# Reshaping a nanobody against a PilZ domain-containing protein

The target, a PilZ domain-containing protein: MYDREQRFKMEDTMNAARIEYTEKGVMNAASRRCDIVRISMSSATLAILTQFNLPKQFYLDIPDARITKVGCLLMKVNVNNTIEVRFLRLLTQKELNKIFVYSTHPAHRDYVLDIRA

The starting nanobody, numbered sequentially along its chain: QVQLVESGGGMVQPGGSLRLSCAASGFTFSDSYMSWVRRAPGKGPEWVSSILALGNVALYADSVKGRFTISRDNAKNTLYLQMNSLKPEDTALYYCAKHSVIGGRKRIDWGQGTQVTVSS

Folding the sequences together gives this model.
């Protein structure tokens, strides 16, 4: 199992998402809003509000793309309240395309088609 | 009943500065992605800048990087665009934009715009 050197191309994006995990000591599900700002088949950069009590493993839900329970490992916490995560399974190209359909990032052209008052 | 009201436009000389504001109501501002989009005379809409709901990540068009700064104050439901080192090509009607997905379709709501004119 030596696949961490295999890199998929990271693409810029802007998608709403949620981090789902179980809080230690209380056996309750917890949920936090986050934003996906970069993503590949194997990894993502997520913008978060705070790293306080964020576990090393959690699930990621991407409601607009109807993707649920993507397992994530927390790999790095950056100084700008973003985190780097590795997925516990690869996303498919179909899943990535669906994420990009709902992305508000300008690289995903539908962003500016209808700016009428 | 989304309402977005832009203000702060005006006439300035090249090299000048302006700060645009957008007062938002009728939706949960702190949950929304916000953008500035501009329309120059005779041209189609051009994306200028976007900011995440938390305000911690901002994106800029190449033409404005280093000169413009987007920000938000979620307590005041207000979006801002600080424009420095203005050039004549920045002349445009500037719109505040709210992004949403409704019924599986992307939707943009925006206000009347505020005019920025940069000329000698």
């Amino acid at each position: 199992m030596y696949d961490r050197e295999q890199r998929f191309k990271m693409e810029d994006t802007m998608n709403a998402a949620r981090i789902e995990y179980t809080e230690k000591g209380v056996m309750n599900a917890a949920s936090r809003r986050c934003d996906i700002v970069r993503i590949s088949m194997s990894s993502a950069t997520l913008a978060i509000l705070t790293q306080f009590n964020l576990p090393k493993q959690f699930y990621l839900d991407i409601p607009d793309a109807r993707i649920t329970k993507v397992g994530c490992l927390l790999m790095k916490v950056n100084v700008n309240n973003t985190i780097e995560v590795r997925f516990l399974r690869l996303l498919t190209q179909k899943e990535l395309n669906k994420i990009f359909v709902y992305s508000t990032h300008p690289a995903h052209r539908d962003y500016v088609l209808d700016i009428r008052a | 009943q989304v309402q977005l009201v832009e203000s702060g436009g005006g006439m300035v000389q090249p090299g000048g500065s302006l700060r645009l504001s957008c007062a938002a109501s009728g939706f949960t501002f702190s949950d929304s992605y916000m953008s500035w989009v501009r329309r120059a005379p005779g041209k189609g809409p051009e994306w200028v800048s976007s900011i995440l709901a938390l305000g911690n990540v901002a994106l800029y068009a190449d033409s404005v990087k280093g000169r413009f700064t987007i920000s938000r104050d979620n307590a005041k439901n207000t979006l801002y665009l600080q424009m420095n080192s203005l050039k004549p090509e920045d002349t445009a009607l500037y719109y505040c934009a709210k992004h949403s997905v409704i019924g599986g379709r992307k939707r943009i709501d925006w206000g009347q715009g505020t005019q920025v004119t940069v000329s000698s």

Every structure and every effect on binding here is computed rather than measured.

## Round 1: binder position 56

With phenylalanine in place of Asn56, in CDR2, does the nanobody bind better, worse or the same?

Prediction: Worse. Neither version is placed reliably on the target, so contacts cannot explain the difference. The starting design remains the current lead.

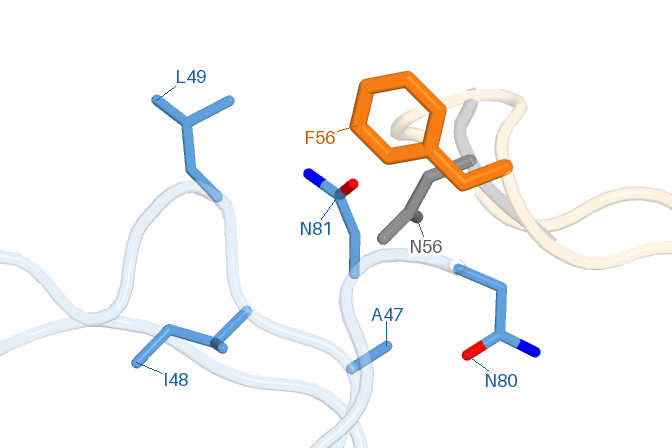
Phenylalanine (orange) in place of Asn56 (gray), with target Ile48, Leu49 and Asn81 in blue. Each close-up shows one of several predicted models, with close polar atoms joined by dashes; the text goes by what most predictions agree on, which may be fewer bonds.

## Round 2: binder position 33

Suppose CDR1 carries aspartate in place of Tyr33. What happens to binding?

Prediction: It decreases. Again the model finds no convincing arrangement before or after, leaving the cause open. The swap is dropped.

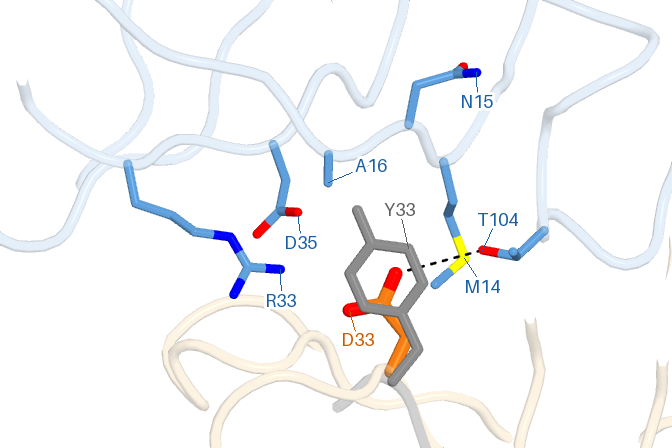
Aspartate in place of Tyr33, with target Met14, Asn15, Asp35 and Thr104.

## Round 3: binder position 33

Does binding go down with histidine in place of Tyr33?

Prediction: No, it goes up, and this becomes the current lead. The nanobody now takes a definite position, with His33 resting against target Met14 and Asn15 and hydrogen bonding to target Asp35 and Thr104. Histidine's compact ring has two nitrogens, which probably let it link these partners as neither tyrosine nor aspartate can.

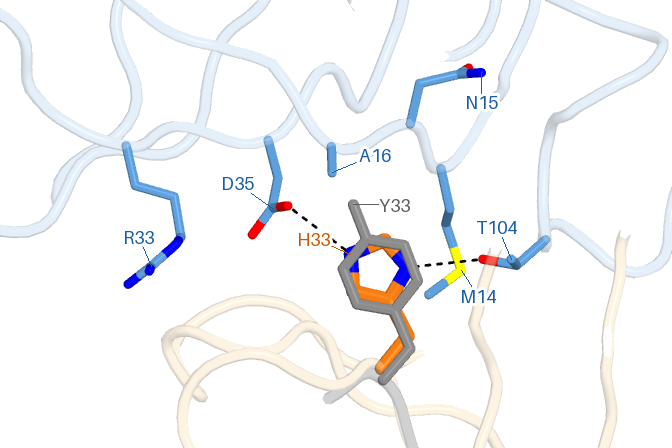
Histidine in place of Tyr33, with target Met14, Asn15, Asp35 and Thr104.

## Round 4: binder position 99

Does glutamate in place of His99, in CDR3, tighten or loosen the modelled complex?

Prediction: It loosens it, so His99 stays. Both residues lie against target Thr104, and glutamate adds a salt bridge to target Arg109 and a hydrogen bond to target Tyr111. Elsewhere, however, binder Val57 loses its packing against target Val37, as does binder Lys106 against target Val101. The new polar links may come at the expense of the wider fit.

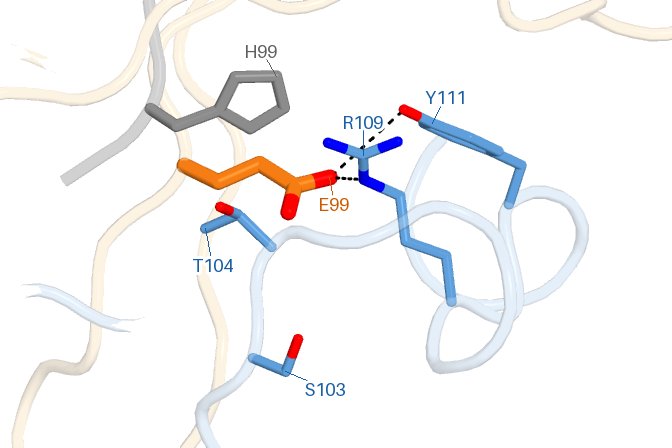
Glutamate in place of His99, with target Thr104, Arg109 and Tyr111.

## Round 5: binder position 101

Is leucine in place of the binder's Val101 better, worse or the same for binding?

Prediction: Far worse, and valine is kept. This CDR3 valine sits against target Asp64 and Tyr102, whereas with leucine the nanobody no longer docks reliably. Leucine is also hydrophobic but branches farther from the backbone, so shape may be what matters.

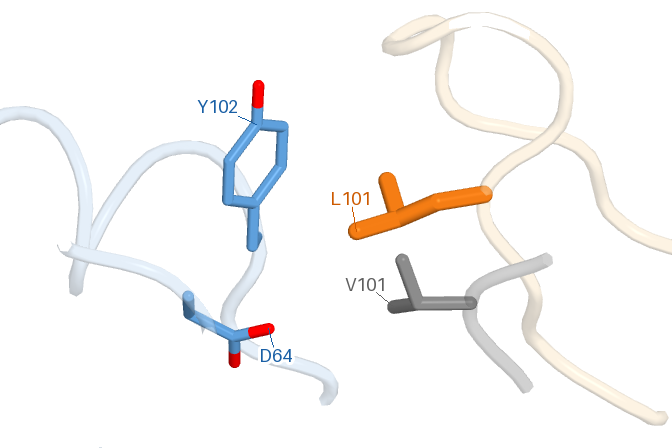
Leucine in place of Val101, with target Asp64 and Tyr102.

## Round 6: binder position 50

What happens to binding with tryptophan in place of Ser50, in CDR2?

Prediction: It falls sharply, and serine stays. The small serine touches target Met14, while tryptophan leaves the model without a trustworthy complex. There is probably too little room for a large side chain.

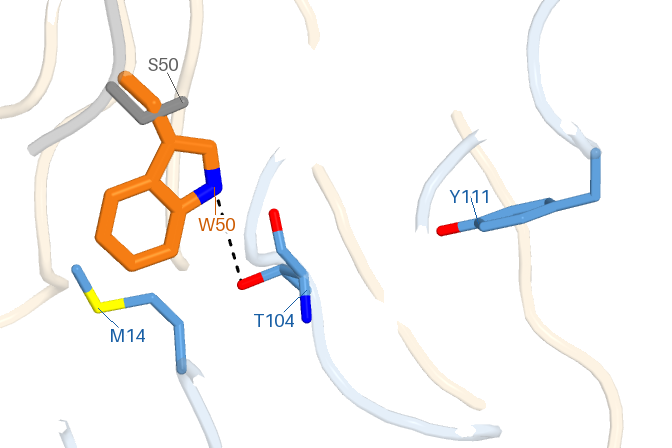
Tryptophan in place of Ser50, with target Met14, Thor104 and Tyr111.

## Round 7: binder position 54

With valine in place of Leu54, in CDR2, does binding drop?

Prediction: No, it rises, and the swap is carried forward. Leucine contacts target Ile48, while valine also meets target Arg33, Cys34, Asp35 and Leu49. The backbones of binder Ala53 and Val54 now hydrogen bond to target Asp35, suggesting that the shorter side chain lets the loop settle closer to that strand.

Elsewhere, binder Ile108 gains contact with target Arg109 and Asp114. Binder Asn56 loses a hydrogen bond to the backbone of target Ile48, and binder Val57 loses contact with target Val37.

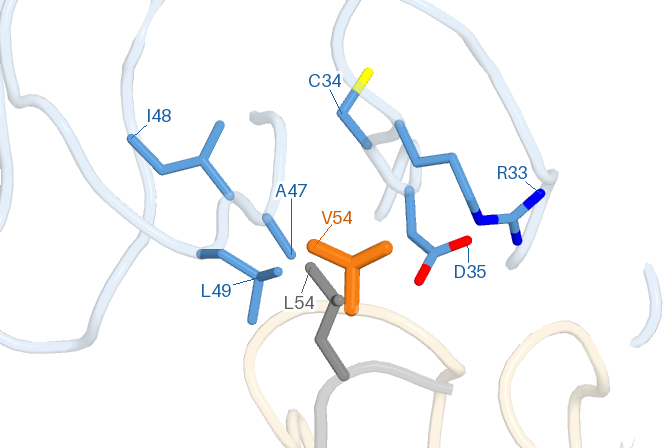
Valine in place of Leu54, with target Cys34, Asp35, Ile48 and Leu49.

## Round 8: binder position 101

Is the complex tighter or looser with isoleucine in place of the binder's Val101?

Prediction: Neither; it is about the same, and the current lead stands. Isoleucine keeps valine's contacts with target Asp64 and Tyr102. Both branch at the first side-chain carbon, which may explain why isoleucine is tolerated while leucine, tried on an earlier lead, is not.

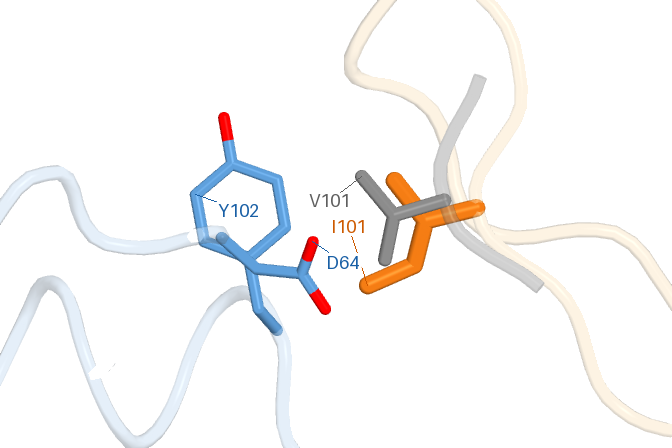
Isoleucine in place of Val101, with target Asp64 and Tyr102.

## Round 9: binder position 33

Does phenylalanine in place of His33 make binding better, worse or no different?

Prediction: Far worse, so histidine remains. His33 nestles against target Met14, Asn15 and Asp35, hydrogen bonding to Asp35 and Thr104. With phenylalanine, no dependable binding arrangement emerges. Its ring cannot make those hydrogen bonds, which is the likely reason.

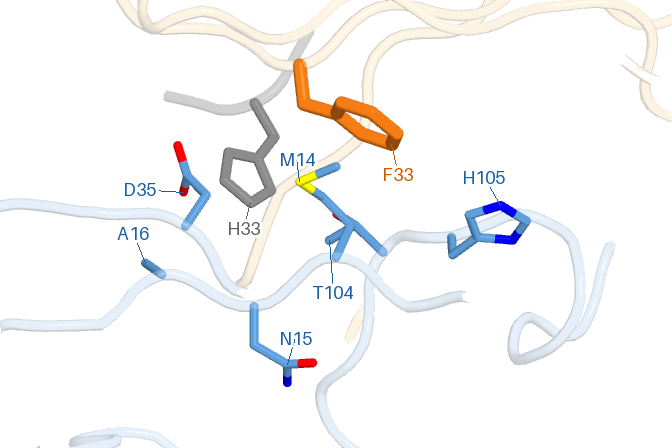
Phenylalanine in place of His33, with target Met14, Asn15, Asp35 and Thr104.

## Round 10: binder position 52

Now take tyrosine in place of Leu52, in CDR2. How does binding respond?

Prediction: It increases greatly, giving a new lead. Tyrosine keeps leucine's contacts with target Met14 and Asp35, reaches target Val37 and hydrogen bonds to the backbone of target Thr13. A broad ring with a polar tip seems well suited to this partly hydrophobic patch.

Binder Val54 also picks up target Ala47. These gains apparently outweigh the packing lost by binder Pro45 against target Val112, and by binder Ser50 and Leu59 against target Met14.

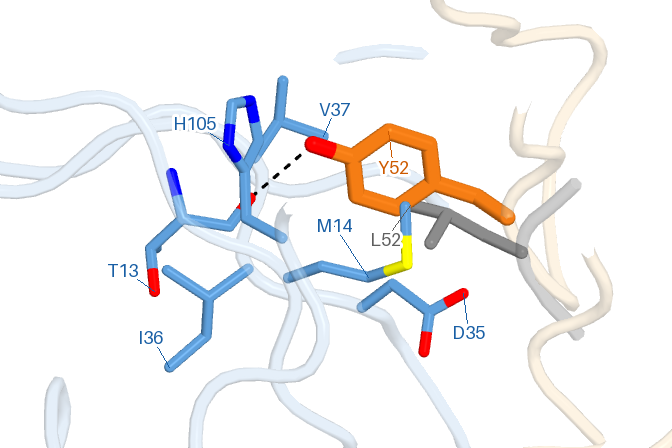
Tyrosine in place of Leu52, with target Thr13, Met14, Asp35 and Val37.

## Round 11: binder position 105

Does binding weaken with phenylalanine in place of Arg105, in CDR3?

Prediction: No, it stays roughly level, and the swap is not kept. Arginine only grazes target Tyr102, and phenylalanine finds no consistent partner, so this side chain probably contributes little. Binder Trp110 gains contact with target Leu113, while binder Ile108 loses target Tyr111.

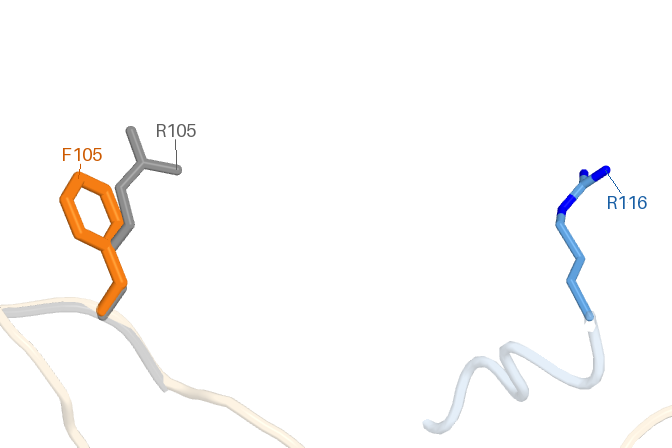
Phenylalanine in place of Arg105, with target Arg116.

## Round 12: binder position 50

Does isoleucine in place of Ser50 tighten or loosen the complex?

Prediction: It loosens it, and serine stays. In the current lead, serine just brushes target Met14 and Pro106, while isoleucine presses against both. Binder Gly55 gains a backbone hydrogen bond to target Asn81 and binder Val57 meets target Ala47, but binder Gly104 loses its backbone hydrogen bond to target Tyr102. As with tryptophan, added bulk may disturb how the nanobody sits.

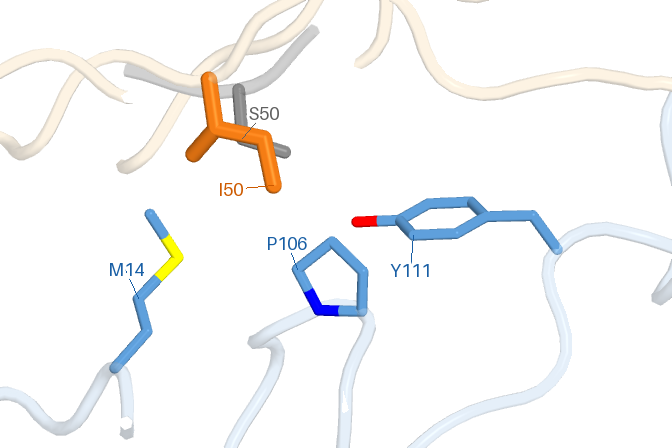
Isoleucine in place of Ser50, with target Met14, Pro106 and Tyr111.

## Round 13: binder position 33

Is a nanobody with asparagine in place of His33 better than the current lead, worse or the same?

Prediction: Far worse, and the swap is dropped. Asparagine retains only the contact with target Met14, losing the hydrogen bonds to target Asp35 and Thr104. Binder Gly104 also loses its bond to target Tyr102. Polarity alone seems insufficient without histidine's reach and geometry.

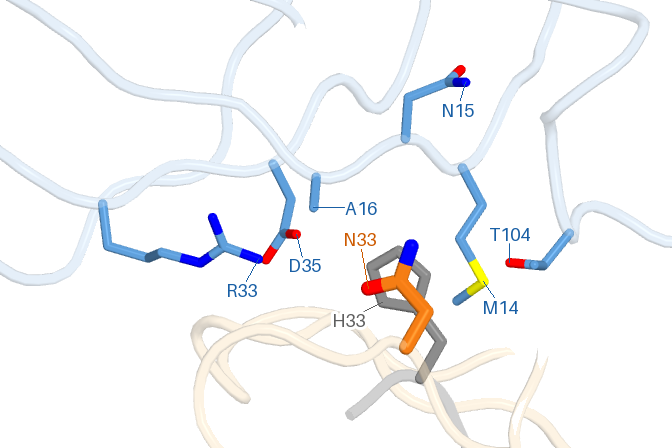
Asparagine in place of His33, with target Met14, Asn15, Asp35 and Thr104.

## Round 14: binder position 107

If CDR3 has tryptophan in place of Arg107, what happens to binding?

Prediction: It hardly moves, so the current lead is unchanged. Arginine has no lasting contact with the target, and tryptophan merely skims target Asp114. The position appears peripheral to the interface.

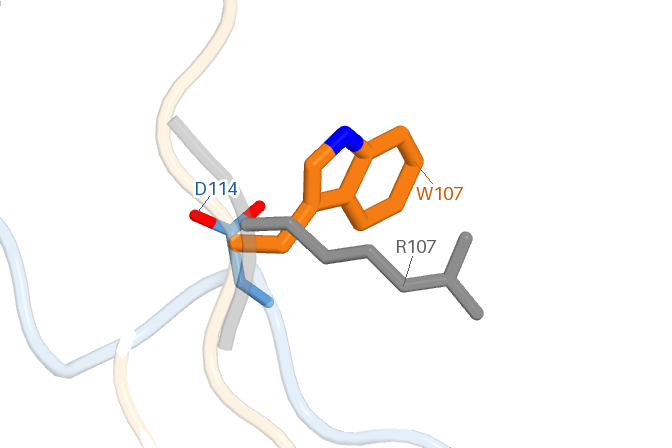
Tryptophan in place of Arg107, with target Asp114.

## Round 15: binder position 104

Does binding fall with phenylalanine in place of Gly104, in CDR3?

Prediction: No, it holds about level, and glycine is retained. The backbone hydrogen bond to target Tyr102 survives, and the ring adds packing against target Asp64, Arg66 and Tyr102. The contacts do not explain why this brings no gain.

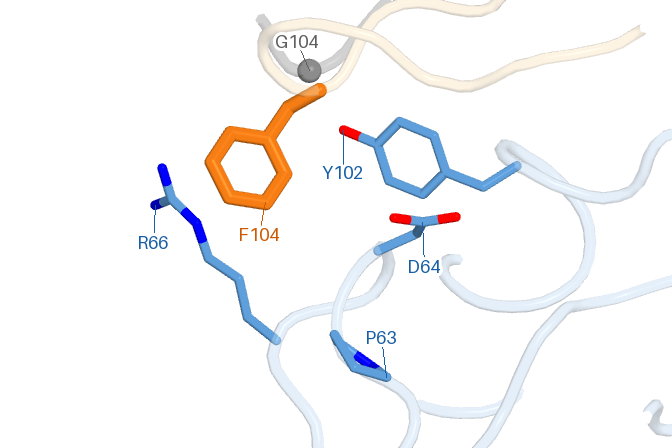
Phenylalanine in place of Gly104, with target Asp64, Arg66 and Tyr102.

## Round 16: binder position 106

Does the complex tighten or loosen with tyrosine in place of Lys106, in CDR3?

Prediction: Neither; it is essentially unchanged, and lysine stays. Lysine lies along target Val101 and Tyr102 and hydrogen bonds to the backbone of target Val101, Ser103 and His108. Tyrosine trades all this for contact with target Arg109. Binder Gly55 gains a backbone hydrogen bond to target Asn81, and binder Val101 loses target Asp64. Either the changes offset one another, or lysine's bonds may matter less than they appear to.

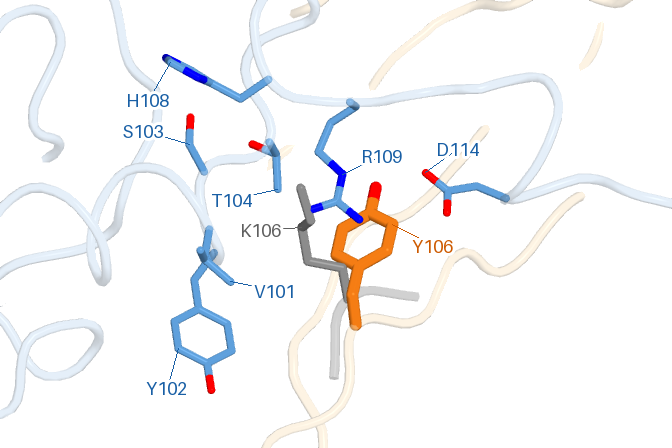
Tyrosine in place of Lys106, with target Val101, Tyr102, Ser103, His108 and Arg109.

## What this target wants from a binder

The best design comes from round 10, with histidine in place of Tyr33, tyrosine in place of Leu52 and valine in place of Leu54. It has a confidently modelled interface and is predicted to bind far better than the start.

Its sequence: QVQLVESGGGMVQPGGSLRLSCAASGFTFSDSHMSWVRRAPGKGPEWVSSIYAVGNVALYADSVKGRFTISRDNAKNTLYLQMNSLKPEDTALYYCAKHSVIGGRKRIDWGQGTQVTVSS

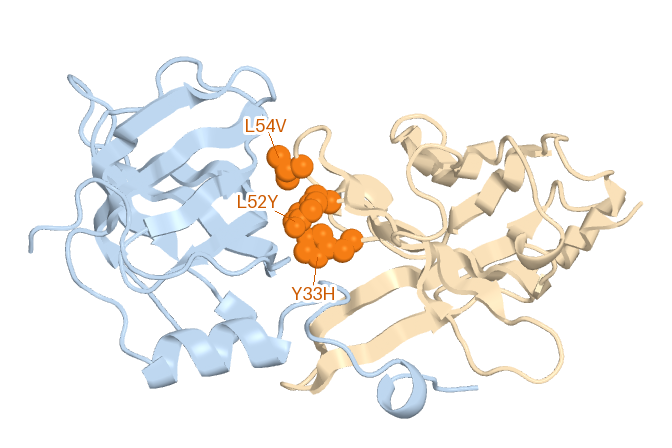
The final complex, with the target pale blue, the binder pale orange and the side chains that differ from the start as orange spheres.

The predictions favor a binder that gathers CDR1 and CDR2 around target Met14 and Asp35. At binder position 33 they prefer histidine, which bridges target Asp35 and Thr104. At 52 they prefer tyrosine, which combines packing with a hydrogen bond, and at 54 a compact valine, with the loop backbone bonding to target Asp35.

In CDR3, they favor valine or isoleucine at 101, against target Asp64 and Tyr102, and histidine over glutamate at 99. The modelled interface also includes untested framework residues: binder Trp47 against target Pro106 and Tyr111, and binder Pro45 and Trp110 against target Ile115.

The predictions argue against replacing His33, adding bulk at binder position 50 or putting leucine at 101. The aromatic swaps at 104 through 107 bring no computed benefit. Throughout, shape and hydrogen bond geometry appear to count for more than simply adding contacts.